Q: What chemical problem does this site on glycine cleavage system protein H, from Eubacteriales, pose?

A: Exposed hydrophobic side chains lie beside charged ones, so a binder must cover greasy surface without stranding polar groups. All structures and binding outcomes here are predicted, not measured.

Q: The target sequence is: MENNTLYSKNHIWVKTDGDLVYMGISNFAQERMKSVMFLNLEDSGSVIHQGDKFGDIESIKTVADLISPVEGIIDEVNEALIDDPDLINDGAEQCWLVKIKNASLSADLMNAETYAECKENL

The starting binder is: PPRRYRNRKAELPLTEDQARQLRAALAAASAAAAPEDVRDIYRFIEPRGLDVRIEPLGGGRYLLIHEVPQ

Predicted complex (target, then binder):
């Protein structure tokens, strides 16, 4: 079992699988925003730079911008999540939002241990 | 544009008390008399201009349904 998940200061988890990089929101972020109601994402083919907004999530409590710690090109958007954002409420770290090709990861990404220690202060 | 949502429905389970109080808030166009959890839902709905229905699920549970205008 591999634990290669990295986390950004904007609460984005990042997993590499082969040539693709997957991104989503951390469980911590989902728990703080409560019930996710709407998910908005940039389209496949969009060029993303580190620090760019690639979408947003709307919940009863708040709206969270999705800020990418990865540069590259959106290869695929998770259409099932856009059509049913409630799935995120059952396990955000099991719900990838986008797959990125030609990806370059931010040097600021944290391993799970580091993220767990500082997540509440981000 | 107001059309930011692709999902045509967004569903939120409600207790019977929440459903009753949310219906009252919607009819009054004010959540001032509602408990905080109901006020949060009203404040989510109102500025977004959502078309909502509150429908029973059975067993004393209800479902808030939003339909995205086309």
């Amino acid at each position: 079992m591999e634990n290669n998940t990295l986390y950004s200061k904007n609460h984005i988890w990042v997993k590499t699988d082969g040539d693709l990089v997957y991104m989503g929101i951390s469980n911590f972020a989902q728990e703080r925003m409560k019930s996710v109601m709407f998910l908005n994402l940039e389209d496949s083919g969009s060029v993303i730079h580190q620090g760019d907004k690639f979408g947003d999530i709307e919940s009863i409590k708040t709206v969270a911008d999705l800020i990418s710690p990865v540069e590259g090109i959106i290869d695929e958007v998770n259409e099932a999540l856009i059509d049913d954002p409630d799935l995120i409420n059952d396990g955000a770290e099991q719900c990838w939002l986008v797959k990125i090709k030609n990806a370059s990861l931010s040097a600021d990404l944290m391993n799970a241990e580091t993220y767990a220690e500082c997540k509440e202060n981000l | 544009p107001p059309r930011r949502y692709r999902n045509r429905k967004a569903e939120l389970p409600l207790t019977e008390d929440q459903a009753r109080q949310l219906r009252a808030a919607l009819a009054a166009a004010s959540a001032a008399a509602a408990p905080e959890d109901v006020r949060d839902i009203y404040r989510f709905i109102e500025p977004r201009g959502l078309d909502v229905r509150i429908e029973p699920l059975g067993g004393g549970r209800y479902l808030l349904i939003h339909e995205v205008p086309q």

How do they meet?

A: Binder A10, L12, I41, F44, L50 and H66 cover a patch centred on target M37, F38 and I60. Binder R4 and R48 form salt bridges with target E58, and binder D40 with target K61. This design is the first baseline, and any variant that improves on the baseline replaces it.

Q: What happens with R6→H + N7→M, at binder loop positions with no steady contact?

A: The variant is much less likely to bind, by the model. No reliable pose emerges, and the contacts don't explain why.

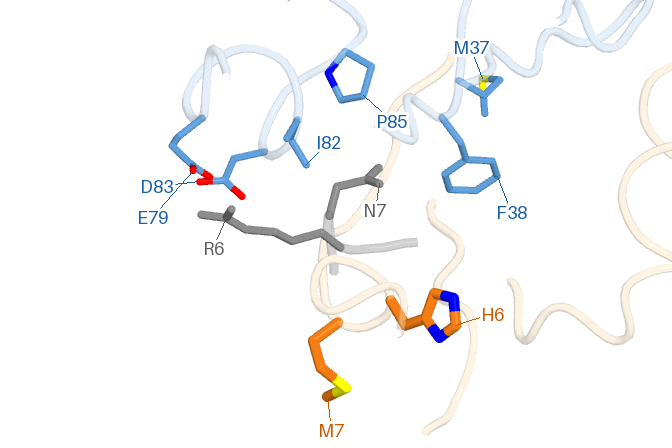
R6→H + N7→M laid onto the baseline pose near target M37, F38 and I82, with old side chains gray, new ones orange and target residues blue. These views use one predicted model apiece and draw its polar contacts as dashes; only those that persist from model to model count as bonds in the text.

Q: And H66→M, where the strand histidine rests on target F38?

A: Binding becomes much more likely, by the model, so this is the new baseline. M66 lies against target M37; a flexible, nonpolar side chain probably suits this patch better. Binder R4 loses its salt bridge, but R6 now hydrogen-bonds to the backbone of target L39 and L41.

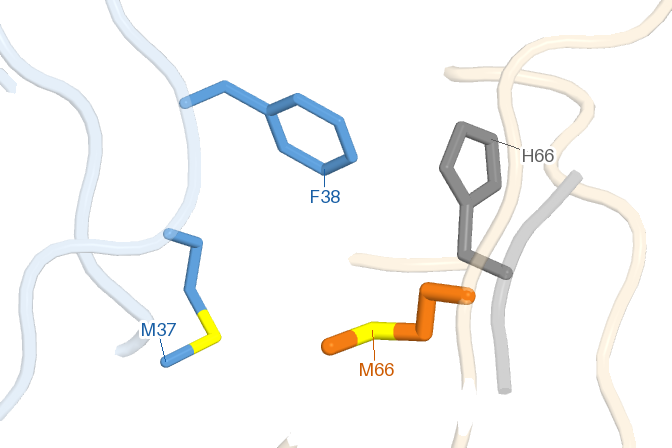
H66→M beside target M37 and F38.

Q: Strand residue A10 sits against target M37 and F38, while loop residue A32 has no steady contact. What of A10→P + A32→E?

A: The model makes this variant much less likely to bind. The pose shifts, P10 keeps only target F38, and binder R6 loses its backbone hydrogen bonds. E32 finds no partner.

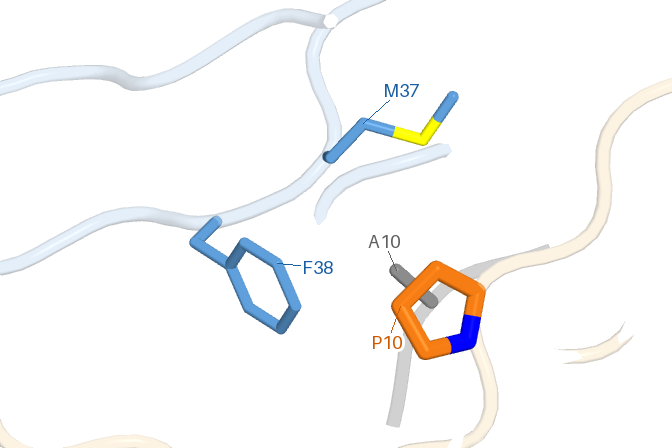
A10→P beside target M37 and F38.

Q: What if the pair is A10→P + D37→E, the latter at a binder helix position with no steady contact?

A: Again binding is much less likely, by the model, and there is no dependable pose. Suspicion falls on the shared proline, though neither pair isolates it.

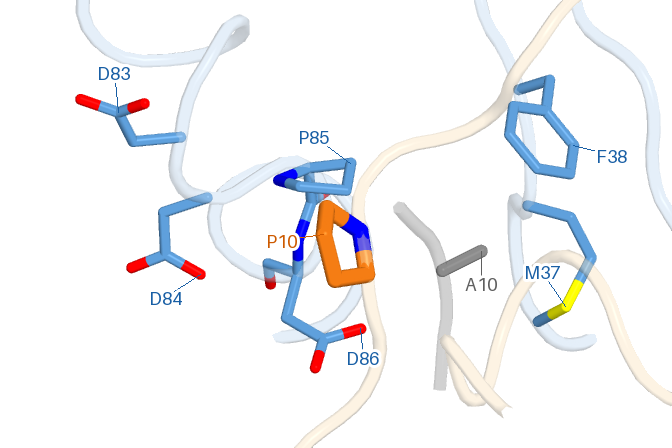
A10→P laid onto the baseline pose near target M37, F38 and P85.

Q: Binder L12 contacts target M37 and I60, and helix residue R48 pairs with target E58. How does L12→F + R48→N fare?

A: It is far less likely to bind, by the model, and has no convincing pose. Short, neutral asparagine cannot make the salt bridge, a plausible cause, though the substitutions aren't separated.

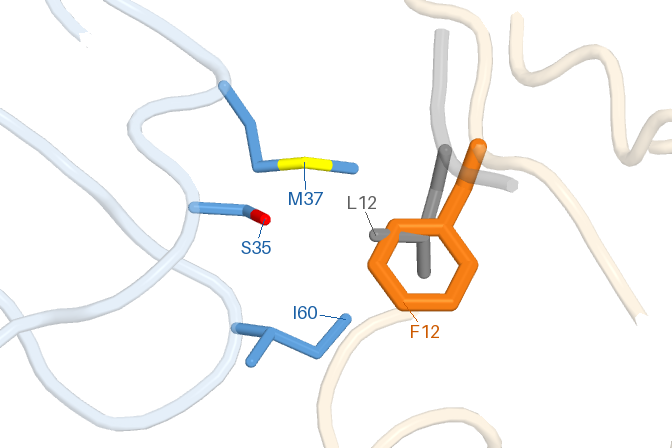
L12→F near target S35, M37 and I60.

Q: Consider Y5→W + N7→R. In this baseline, Y5 lies on target F38 and N40 and hydrogen-bonds to E58. N7 bonds to the target backbone at M37 and L39 and touches F38, I82 and P85.

A: By the model, binding is less likely. The pose moves, neither new residue holds a contact, and binder R6 loses its backbone bonds. The larger side chains may not fit along the target strand.

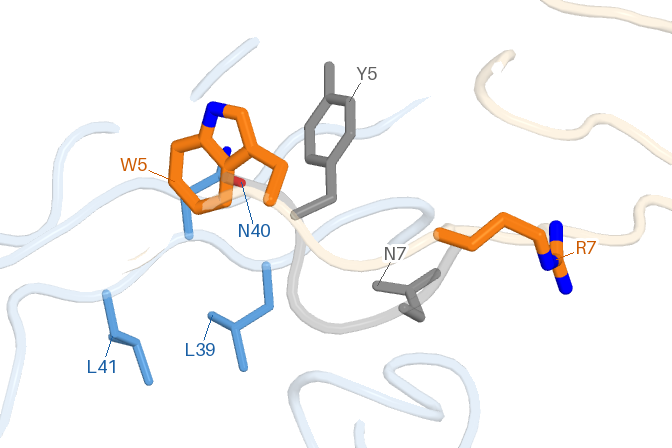
Y5→W + N7→R near target L39, N40 and L41, with the old binder laid onto the new pose.

Q: What does A10→P do alone, replacing the alanine against target M37 and F38?

A: It suffices to make binding much less likely, by the model, leaving no trustworthy pose. Proline lacks a backbone NH and restricts backbone angles, so it probably distorts the binder's strand.

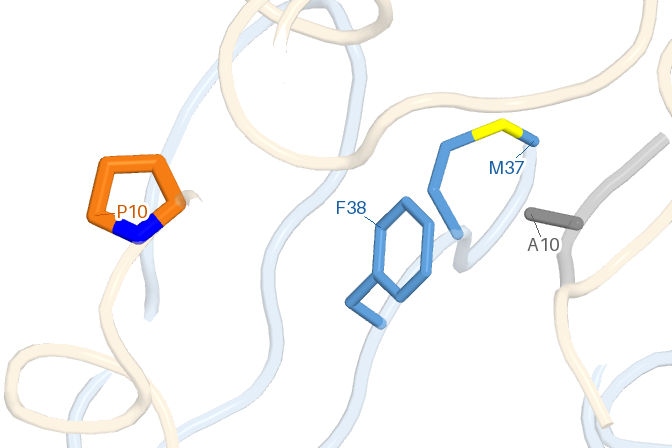
A10→P laid onto the baseline pose at target M37 and F38.

Q: And Y5→L + M66→L, replacing the tyrosine on target F38, N40 and E58 and the methionine on target M37?

A: This variant is less likely to bind, by the model. L5 only grazes target I82, and L66 target M37. Binder E36 gains a salt bridge to target K61, but R6 loses its backbone bonds. Leucine may lack the reach at either position.

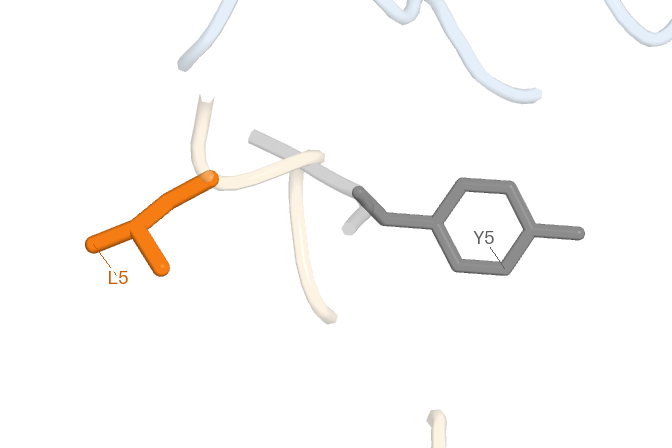
Y5→L, with the old binder laid onto the new pose and no target residue near enough to draw.

Q: Helix residue F44 nestles against target M37, F38, S59 and I60. What comes of F44→Y?

A: The model finds binding less likely. Y44 keeps those contacts and adds a hydrogen bond to target E58, which may not repay the cost of taking the hydroxyl out of water.

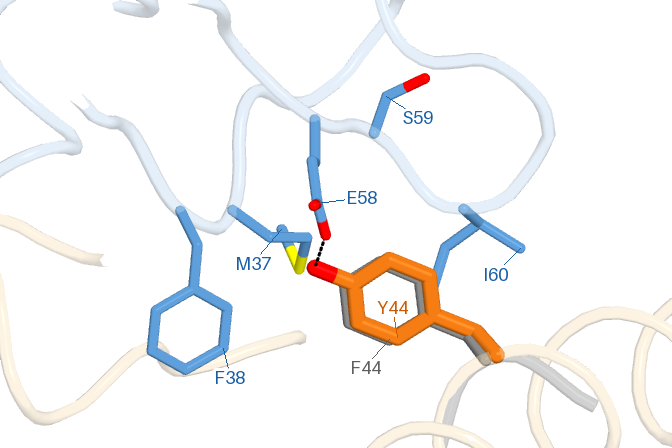
F44→Y among target M37, F38, E58, S59 and I60.

Q: What about A10→W + L12→A, where both old residues touch target M37, with A10 also on F38 and L12 on I60?

A: Binding is far less likely, by the model, with no settled pose. Tryptophan may crowd the interface, alanine may leave a gap, or both.

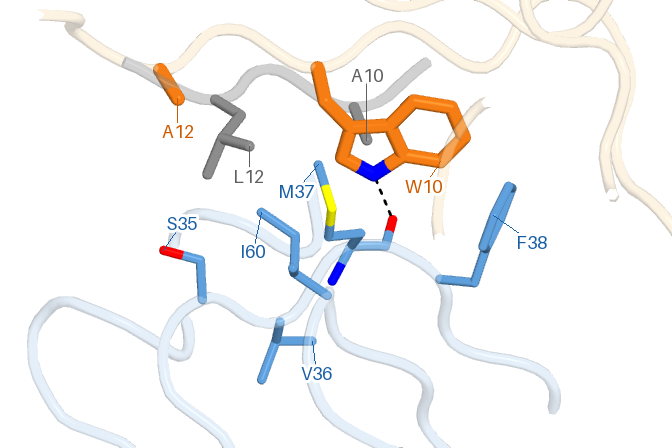
A10→W + L12→A near target M37, F38 and I60.

Q: How does R48→K do, at the salt bridge to target E58?

A: It is much less likely to bind, by the model. K48 still makes the bridge, so the contacts don't explain the drop. Arginine's longer reach and broad hydrogen-bonding group may matter.

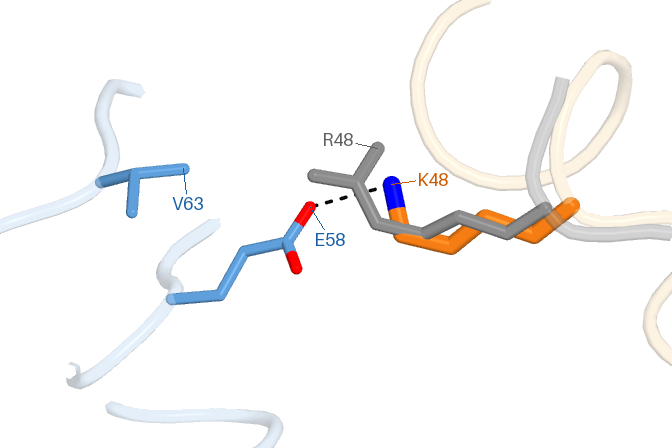
R48→K near target E58 and V63.

Q: Take R6→Y + L12→F. Besides its backbone bonds, R6 touches target L41 and V77 and pairs with D43; L12 covers target M37 and I60.

A: The variant is about as likely to bind, by the model, and the baseline stays. Y6 keeps the backbone bond to target L39 and trades the salt bridge for wider packing, including target L81 and I82. F12 keeps leucine's partners, while binder I41 leaves target I60. Gains and losses may cancel.

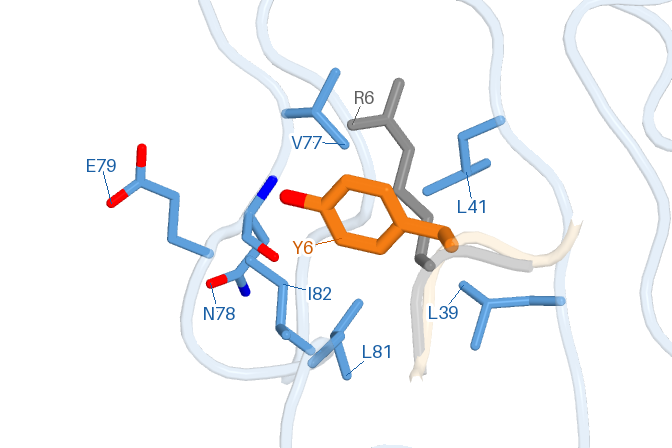
R6→Y among target L39, L41, V77, L81 and I82.

Q: Binder Y5 and L50 both lean on target F38. What follows from Y5→W + L50→A?

A: The model rates binding much less likely and gives no reliable pose. Alanine would cover less of that ring, and tryptophan may fit poorly; their shares are unknown.

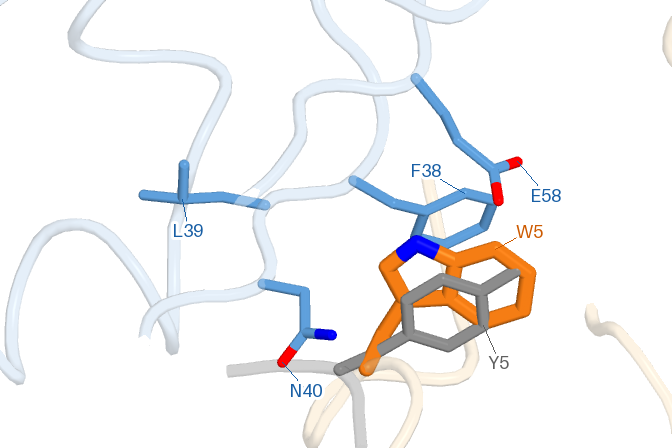
Y5→W near target F38, L39, N40 and E58.

Q: And R6→V + F44→Y, changing the arginine that reaches target D43 and the ring on the M37, F38 and I60 patch?

A: This variant is more likely to bind, by the model, and becomes the baseline. V6 keeps the backbone bond to target L39 and fits against L39, L41, L81 and I82. Binder R4 gains a backbone bond to target L41, and Y44 bonds to target E58 as Y5 lets go. Since F44→Y alone was unfavorable, valine in this hydrophobic spot is the likelier source of the gain, though it is never tried alone.

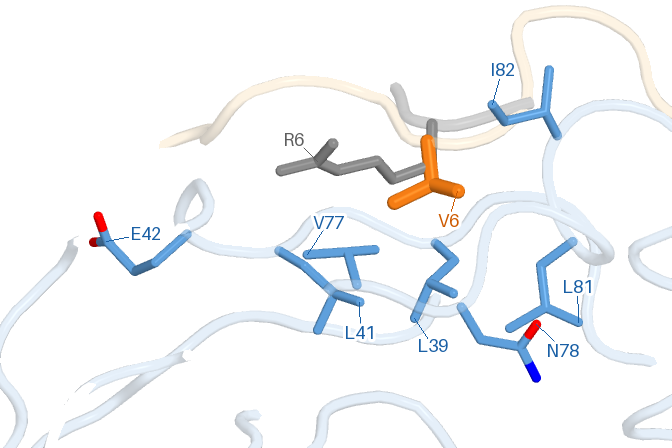
R6→V among target L39, L41, L81 and I82.

Q: Loop residues L50 and V68 both contact target F38. What about L50→F + V68→I?

A: By the model, it is far less likely to bind. Both still touch that ring, but binder Y44 comes off it and R4 loses its backbone bond. The added bulk may push the partners apart.

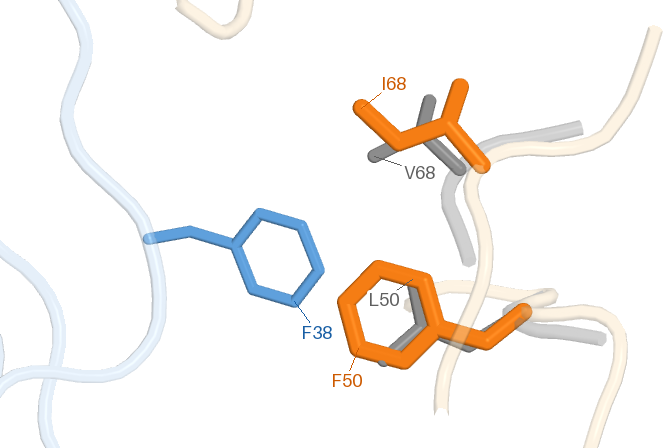
L50→F + V68→I around target F38.

Q: How does R3→K + Y5→N fare? Both old residues lie on target N40, and Y5 also on F38.

A: Binding is much less likely, by the model. K3 sits near target K53, a like charge, and N5 moves to target L41 and D43. Binder V6, L12 and M66 all lose hydrophobic contacts, suggesting that the loop has slipped along the target.

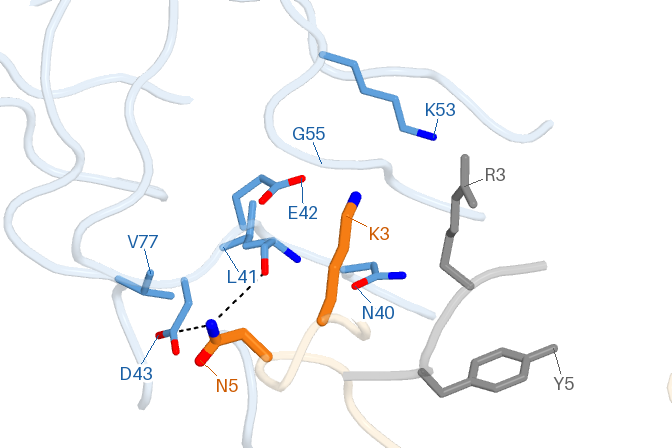
R3→K + Y5→N near target N40, L41, D43 and K53, with the old binder laid onto the new pose.

Q: Strand residue E11 just brushes target M37, and Y44 sits on the hydrophobic patch, bonded to target E58. What does E11→M + Y44→F do?

A: The model makes it more likely to bind, and both substitutions enter the baseline. F44 keeps the packing without the hydrogen bond, M11 hardly touches the target, and M66 loses its contacts. The gain fits the earlier preference for phenylalanine, but removing a charge near this acidic target could also help.

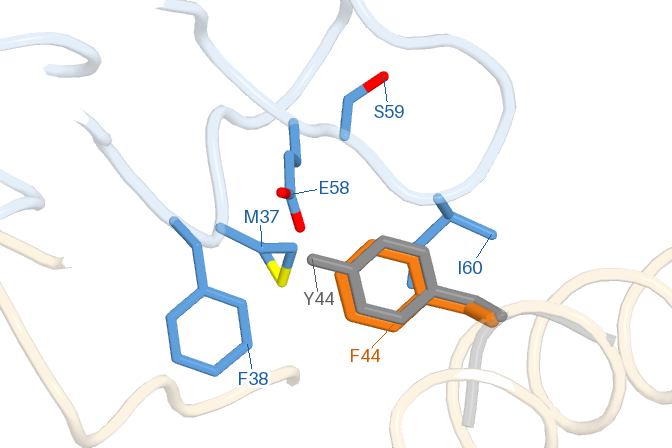
Y44→F among target M37, F38, E58, S59 and I60.

Q: What of L12→F + D40→W, where L12 covers target M37 and I60 and helix residue D40 pairs with target K61?

A: It is much less likely to bind, by the model. F12 keeps the same partners, while W40 exchanges the salt bridge for contact with target I60, and binder F44 leaves target E58. As F12 was tolerated alongside Y6, the lost charge pair is the likelier cause.

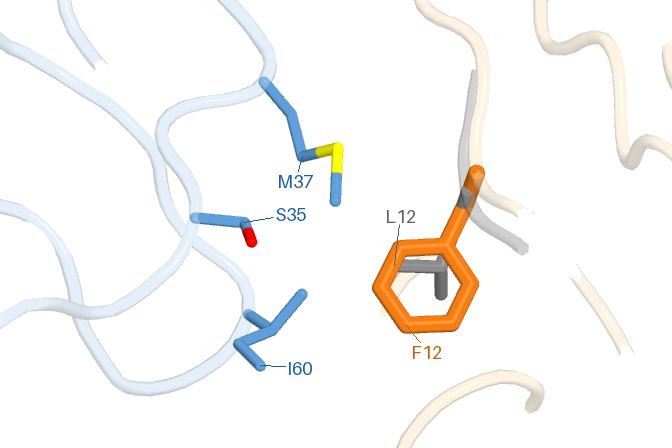
L12→F beside target S35, M37 and I60.

Q: Strand residue K9 skims target F38 and P85, and L50 rests on F38. How does K9→I + L50→K turn out?

A: Binding is far less likely, by the model. I9 remains peripheral, and K50 stays on target F38 while adding a salt bridge to E58. A charge beside that ring may cost more than the bridge returns, though isoleucine could contribute.

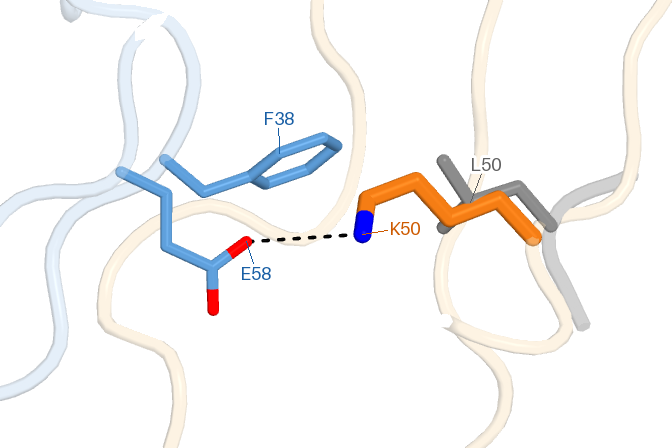
L50→K beside target F38 and E58.

Q: Which design is best overall?

A: The one carrying R6→V + E11→M + H66→M, with F44 restored. By the model, it is much more likely to bind than the start, and its interface is confidently predicted.

Its sequence is: PPRRYVNRKAMLPLTEDQARQLRAALAAASAAAAPEDVRDIYRFIEPRGLDVRIEPLGGGRYLLIMEVPQ

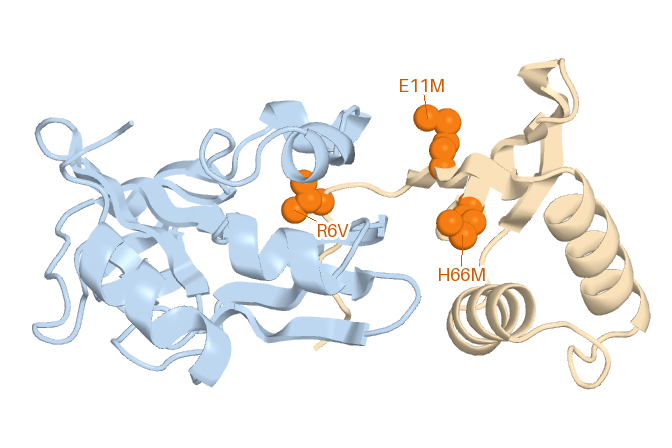
The final complex, with the target pale blue, the binder pale orange and side chains that differ from the start as orange spheres.

Q: What does this target want from a binder?

A: The predictions favor close-fitting nonpolar cover for target M37, F38 and I60, from binder A10, L12, I41, F44, L50 and V68. Methionine is preferred to histidine at binder position 66, although its contact does not persist.

They also favor a loop running along the target strand: binder R4 and V6 make backbone hydrogen bonds to target L41 and L39, V6 reaches the hydrophobic L81 and I82, Y5 covers target F38 and N40, and N7 bonds to the backbone. Around this, binder R3, R4 and R48 meet the target's acidic residues, and D40 meets target K61.

The clearest things to avoid are proline at binder position 10, lysine at 48 and tyrosine at 44. Replacing Y5, N7, D40 or L50 also fares poorly, though only ever in pairs. An extra hydrogen bond or salt bridge does not by itself make predicted binding more likely.